Designing a nanobody against a bacterial Ig-like domain

The target is a bacterial Ig-like domain-containing protein, shown here as a sequence that may cover just one domain. The binding site is a set of strands and their adjoining loops, mixing charged, polar and hydrophobic side chains.

Target sequence: MVISIKRGDKFPVTFTVNHDLASATTRLIVRHLTRDGVFAQLAHTVTDAATGQVRYNLDGTWAIGKHYIELEITQAGEIRTAPSVDQFVIRIVEDLDTH

Starting nanobody: QVQLVESGGGVVQAGGSLRLSCAASGSVSSIESMAWYRQAPGNVRRLVAAITVRNGGTNYEDSVRGRFTISRDNAENTVSLQMNSLKPEDTAIYYCNVDLKSYSGRYRPASWGQGTQVTVSS

The two are predicted to dock like this:
């Protein structure tokens, strides 16, 4: 899933993983694939643990480009990454895109 | 391999301040981000604050924004959390965490420290 957001905009992003998070530690990780492998851990809320719903408030400080978002789930001593197939992508764009 | 040692926890009155410190050692050149998490009794660990090594970018849980400041010492691979205006709700075990450089996400898994207790009395 790809969301395009103008640089500087603050925006709540909600996504759902198909996994029960009730007893899980979650880490929301940003990788900027087109730049030097920049990681960030993001402040986030598990808004519905049973369905795996997570919310992140974008703070307007991200660089132009594609940012790949992954949820790391630690549960019962095991670590998994979601989504496992389709990555969630936030694309930061300039206000005056050209055609 | 990265080892993490947390320090600076303790007991403080509401409205007080504490500074947590986390020293990283071992393969520290692979660290991409450092963070503080906390775990209150009966709850899971949740992110408090994070800092990205390369660009110094920070982000905070909403409940601590404006009260807590994460900072990193580039020379010593140390991350600190300055906690001001502490509230009883901030009572928890605080854990240091790092992410390691890897686009695959499974090449160098994240490390956790042992935790340091913070208790805020009303």
């Amino acid at each position: 899933m790809v969301i395009s957001i103008k640089r500087g905009d603050k925006f709540p992003v909600t996504f759902t993983v198909n996994h029960d998070l009730a007893s899980a530690t979650t880490r929301l990780i940003v990788r900027h694939l087109t730049r030097d492998g920049v990681f960030a851990q993001l402040a986030h809320t598990v808004t519905d643990a049973a369905t795996g719903q997570v919310r992140y408030n974008l703070d307007g400080t991200w660089a132009i480009g594609k940012h790949y978002i992954e949820l790391e789930i630690t549960q019962a001593g095991e670590i998994r990454t979601a989504p496992s197939v389709d990555q969630f992508v936030i694309r930061i764009v300039e206000d005056l895109d050209t055609h | 391999q990265v080892q993490l040692v947390e320090s600076g926890g303790g007991v403080v009155q509401a409205g007080g301040s504490l500074r947590l410190s986390c020293a990283a050692s071992g393969s520290v050149s692979s660290i991409e981000s450092m963070a503080w998490y906390r775990q209150a009794p009966g709850n899971v660990r949740r992110l408090v604050a994070a800092i990205t090594v390369r660009n110094g970018g920070t982000n905070y849980e909403d409940s601590v924004r404006g009260r807590f400041t994460i900072s990193r010492d580039n020379a010593e691979n140390t991350v600190s959390l300055q906690m001001n205006s502490l509230k009883p709700e901030d009572t928890a075990i605080y854990y240091c965490n790092v992410d390691l450089k890897s686009y695959s996400g499974r090449y160098r898994p994240a490390s956790w420290g042992q935790g340091t207790q913070v208790t805020v009395s009303s």

Residues are numbered sequentially along each chain, not by an antibody scheme. All structures and binding effects here come from computation rather than experiment.

At the start, the nanobody's framework lies against target Ser23, Ala24, Arg27, Leu42 and Ala43, while binder Tyr37, Asn97 and Asp99 hydrogen-bond to target Gln41. Each variant is made from the running best and compared with it. All mutations are in the binder.

1. E32R+D99P+Y103R ranks far lower. In CDR1, Glu32 had rested on target Phe39. In CDR3, Tyr103 had grazed target Asp36, and Asp99 had made a salt bridge with target Arg27 and a hydrogen bond to Gln41. Proline can make neither bond, a plausible cost, but the variant has no reliable pose and the mutations cannot be separated.

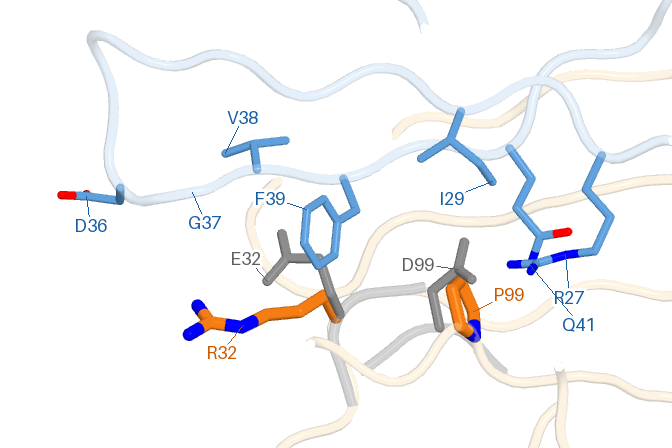
D99P and E32R laid onto the earlier pose near target Arg27, Phe39 and Gln41, with old side chains gray, new ones orange and target residues blue. Throughout, dashed lines are the polar contacts of just the one model drawn; the text goes by what most predictions agree on, which may be fewer bonds.

2. S33N, in CDR1, is predicted to strengthen binding. Serine hardly reached target Gln41. Asparagine packs against it and hydrogen-bonds both to it and to the backbone of target Phe39, a bond that binder Thr52 gives up. The longer amide probably suits these polar partners better. The variant becomes the running best.

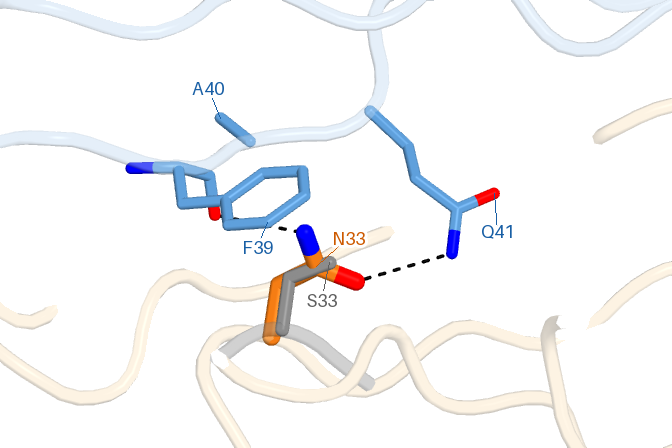
S33N beside target Phe39, Ala40 and Gln41.

3. N59Q+Y107R ranks higher. In CDR2, Gln59 keeps asparagine's contact with target Leu42 and its hydrogen bond to the Ala43 backbone. In CDR3, Tyr107 had hydrogen-bonded to target Arg27 and Glu72 and lain against Ile29 and Phe39. Arg107 instead forms salt bridges with target Glu70 and Glu72 and a hydrogen bond to Thr81. Pairing with these acids may outweigh the nearby positive charge of Arg27, although neither mutation is tested alone. Both are carried forward.

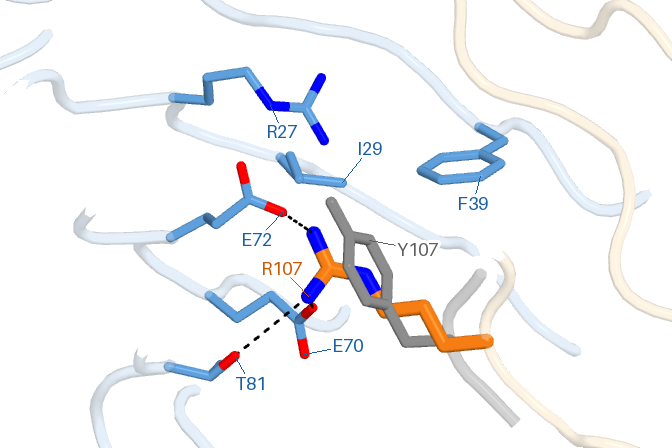
Y107R among target Arg27, Glu70, Glu72 and Thr81.

4. V28T leaves predicted affinity about the same. Neither valine nor the similarly shaped threonine makes lasting contact with the target from this CDR1 position. Valine stays.

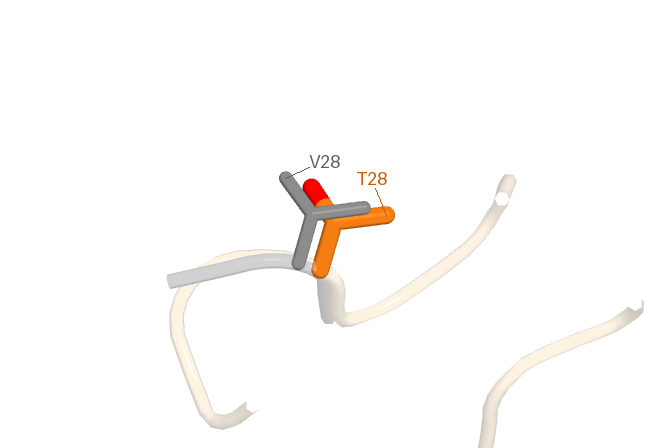
V28T, with no target residue close enough to draw.

5. R54E is predicted to weaken binding greatly. Arg54, in CDR2, had hydrogen-bonded to the backbone of target Asp36, and with glutamate no dependable pose emerges. Reversing the charge beside an acidic residue probably introduces repulsion, so arginine is kept.

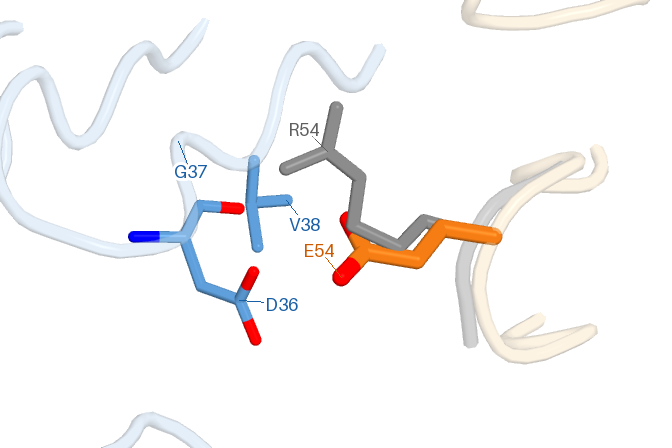
R54E laid onto the earlier pose beside target Asp36, Gly37 and Val38.

6. N33S+S102D ranks far lower. Ser33 still hydrogen-bonds to target Gln41, but loses asparagine's packing and its bond to the Phe39 backbone. CDR3 position 102 has no stable contact before or after. The loss agrees with variant 2, though the added acid may contribute.

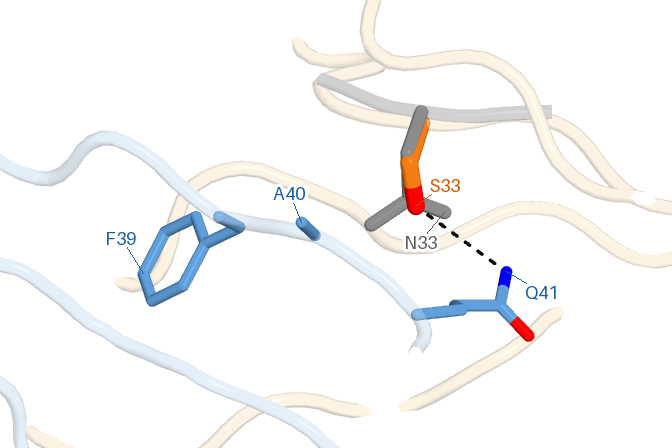
N33S beside target Phe39, Ala40 and Gln41.

7. With T52W+Q59W, predicted affinity is much lower. These CDR2 positions had been in direct contact with the target, Thr52 with Ala40 and Gln59 with Leu42 and the Ala43 backbone. Tryptophan may be too bulky for one or both, but without a credible pose this remains an inference.

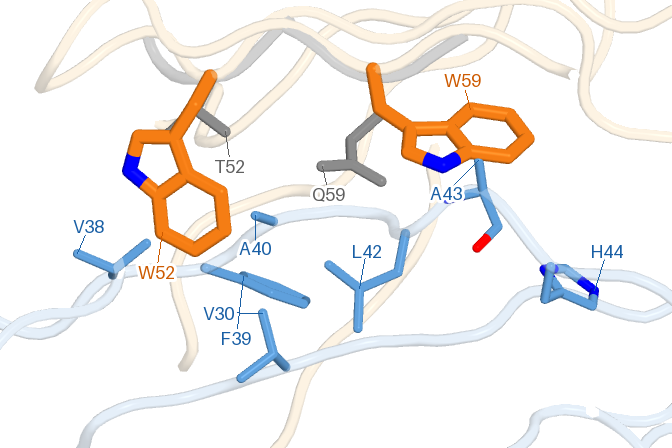
Q59W and T52W laid onto the earlier pose near target Phe39, Ala40, Leu42 and Ala43.

8. N33I+R54P is predicted to weaken binding severely. Neither new side chain can make its predecessor's hydrogen bonds, to target Phe39 and Gln41 from position 33 and to Asp36 from position 54. Proline may also distort CDR2. The model finds no reliable pose.

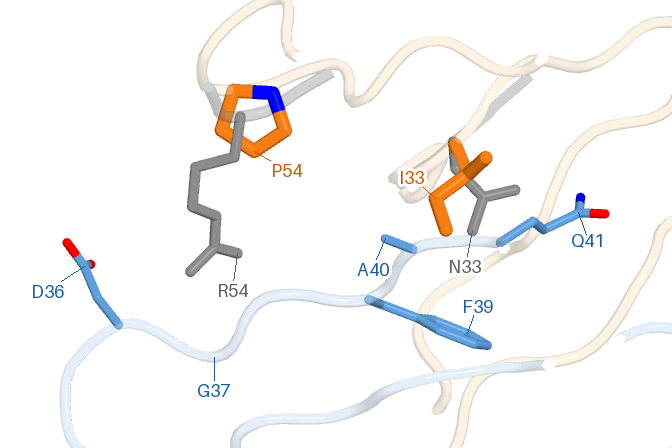
N33I and R54P laid onto the earlier pose near target Asp36, Phe39 and Gln41.

9. N33I+L100Y ranks much lower. Ile33 packs against target Phe39, Ala40 and Gln41, but without asparagine's hydrogen bonds. In CDR3, Leu100 had brushed Phe39, whereas tyrosine finds no lasting partner. Packing alone seems a poor substitute at position 33, although Tyr100 may share the cost.

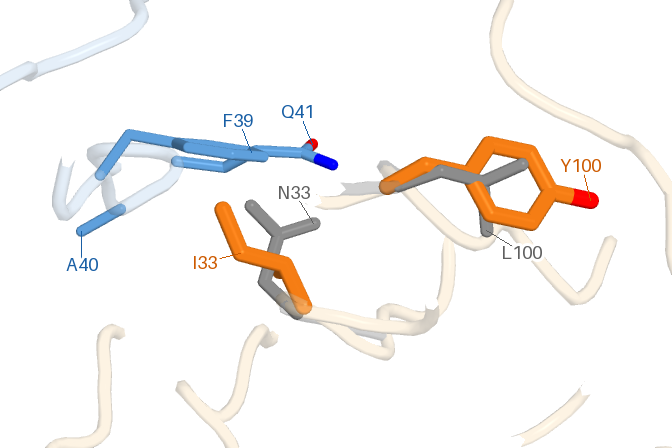
N33I and L100Y near target Phe39, Ala40 and Gln41.

10. V28T+E32I+A110P ranks about level. Thr28 again makes no steady contact, and Ile32 lies on target Phe39 as glutamate did. In CDR3, Pro110 packs against target Arg27, which alanine only grazed, and against Glu72. Losses elsewhere, including the hydrogen bond from binder Arg54 to target Asp36, may offset this. The running best is unchanged.

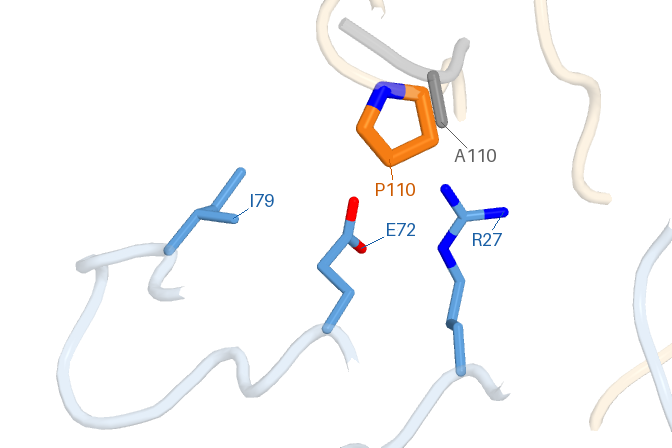
A110P beside target Arg27, Glu72 and Ile79.

11. E32I alone has little effect on predicted affinity. Both side chains rest on target Phe39, suggesting that this contact needs a hydrocarbon surface and not glutamate's charge. The mutation is not adopted here.

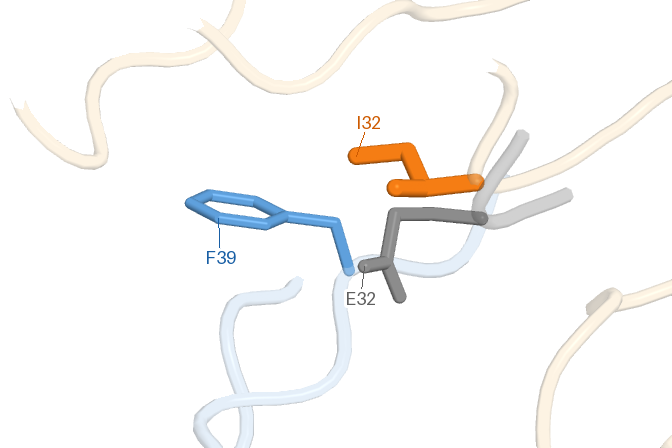
E32I against target Phe39.

12. E32I+N55S+A110P also ranks about the same. Ile32 now reaches target Val38 as well as Phe39, and Pro110 rests on Arg27. In CDR2, Ser55 loses asparagine's faint contact with Val38. Binder Arg54 gives up its bond to target Asp36 and sits near the like charge of target Arg35, perhaps cancelling the added packing. The running best stands.

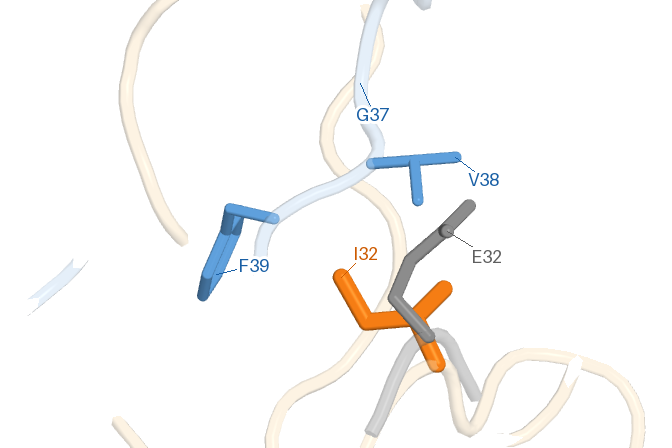
E32I beside target Gly37, Val38 and Phe39.

13. T52S+D99L is predicted to weaken binding. Ser52 loses threonine's packing against target Ala40. Leu99 packs against target Ile29, Phe39 and Gln41, but gives up aspartate's salt bridge with Arg27 and hydrogen bond to Gln41. Binder Asn33 also loses its bond to the Phe39 backbone. Hydrophobic contact may only partly repay these losses.

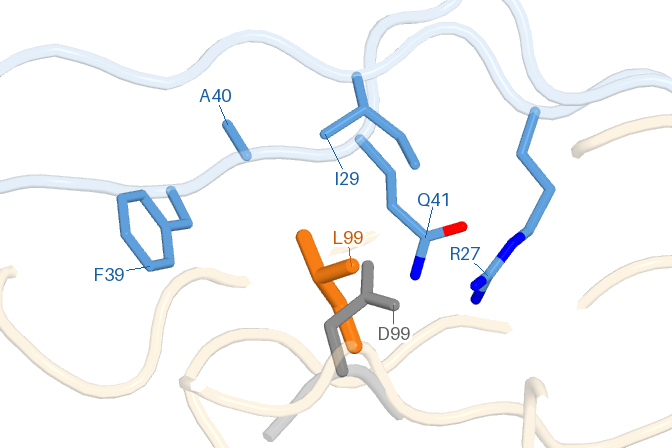
D99L among target Arg27, Ile29, Phe39 and Gln41.

14. N33D+N97K+D99Y ranks far lower. All three original residues had hydrogen-bonded to target Gln41, and Asn97 and Asp99, both in CDR3, had also engaged Arg27. The variant removes the acid beside that arginine and adds a lysine, which would probably repel it. No trustworthy pose remains to show which change matters most.

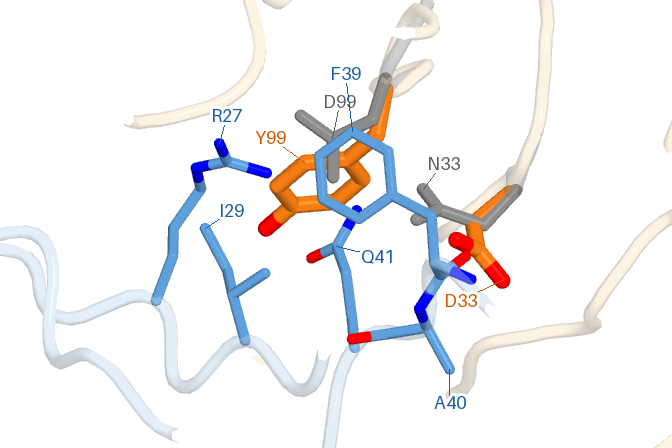
N33D and D99Y laid onto the earlier pose near target Arg27, Phe39 and Gln41.

15. With E32I+S104G+A110P, predicted affinity is higher. Ile32 extends glutamate's contact with target Phe39 to Val38, and Pro110 packs more fully than alanine against Arg27. CDR3 position 104 has no stable contact as either serine or glycine, but nearby binder Ser102 gains a backbone-to-backbone hydrogen bond with target Gly37. Since the other two mutations brought no gain in variants 10 and 12, glycine's flexibility may help the loop settle, though S104G is not tested alone. This becomes the running best.

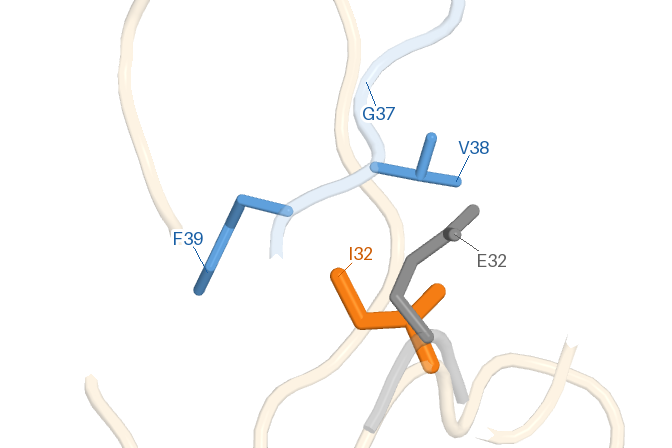
E32I near target Gly37, Val38 and Phe39.

16. D99E is predicted to weaken binding sharply. Glutamate keeps the salt bridge with target Arg27 and the contact with Phe39, but loses the hydrogen bond to Gln41. Binder Asn33 loses its bond to the Phe39 backbone too. Because the charge is unchanged, the extra methylene probably upsets a closely fitted polar network. Aspartate stays.

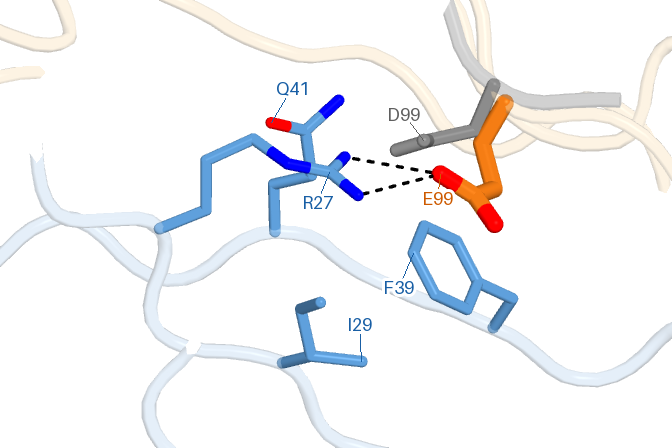
D99E among target Arg27, Ile29, Phe39 and Gln41.

17. D99E+P110I ranks much lower. Glu99 again pairs with target Arg27 without hydrogen-bonding to Gln41, while Ile110 lies against Arg27 as proline did. D99E alone causes a large predicted loss, so this says little about isoleucine except that it offers no rescue.

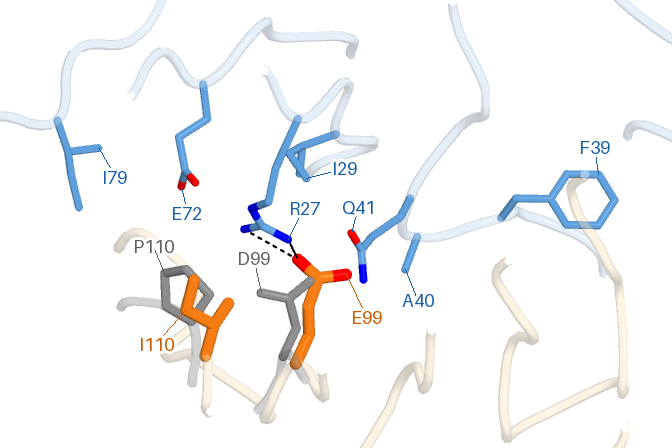
D99E and P110I near target Arg27, Gln41, Glu72 and Ile79.

18. With T52D+L100F+Y103E, predicted affinity is far lower. Position 52 shifts its faint contact from target Ala40 to Phe39, and position 100 still only brushes Phe39. Glu103 loses tyrosine's light touch on target Asp36 and Gly37. These marginal contacts explain little, but binder Asn33 again loses its backbone bond, and the added acids may be unwelcome near the Asp36 loop.

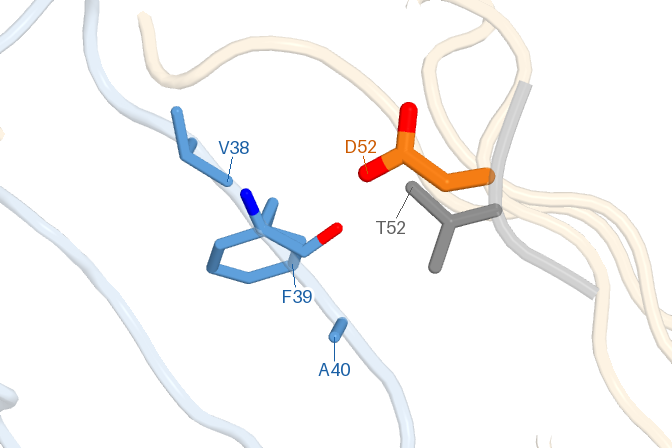
T52D beside target Val38, Phe39 and Ala40.

The best design overall is variant 15, which carries E32I+S33N+N59Q+S104G+Y107R+A110P. It ranks far above the start, and its interface is predicted with confidence.

Final nanobody: QVQLVESGGGVVQAGGSLRLSCAASGSVSSIINMAWYRQAPGNVRRLVAAITVRNGGTQYEDSVRGRFTISRDNAENTVSLQMNSLKPEDTAIYYCNVDLKSYGGRRRPPSWGQGTQVTVSS

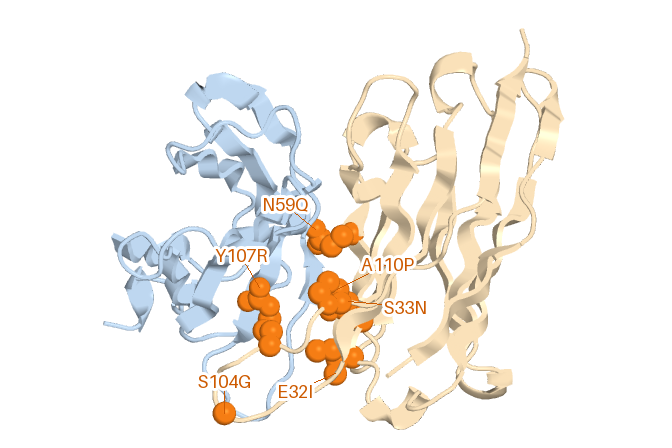
The final complex, with the target pale blue, the binder pale orange and side chains that differ from the start as orange spheres.

The predictions favor a precisely fitted polar center around target Arg27 and Gln41. In the binder, this means Asp99 and Asn97 engaging both residues, Asn33 joining Gln41 to the Phe39 backbone, and framework Tyr37 bonding to Gln41. Around that center, the favored design has Arg107 facing target Glu70 and Glu72, an amide at position 59 for the Ala43 backbone, and Arg54 near the Asp36 loop. Ile32 covers target Val38 and Phe39, while Pro110 and Trp112 lie against Arg27. Ile32 and Pro110 improve the ranking only in the variant that also has Gly104.

The clearest things to avoid are a longer acid at position 99 and a negative charge at position 54. Combined mutations also argue, less directly, against hydrophobic residues at 33 or 99, tryptophan at 52 and 59, and extra acids at 52, 102 and 103. On this surface, the predictions reward side chains whose length and hydrogen bonding fit their partners, as well as their charge.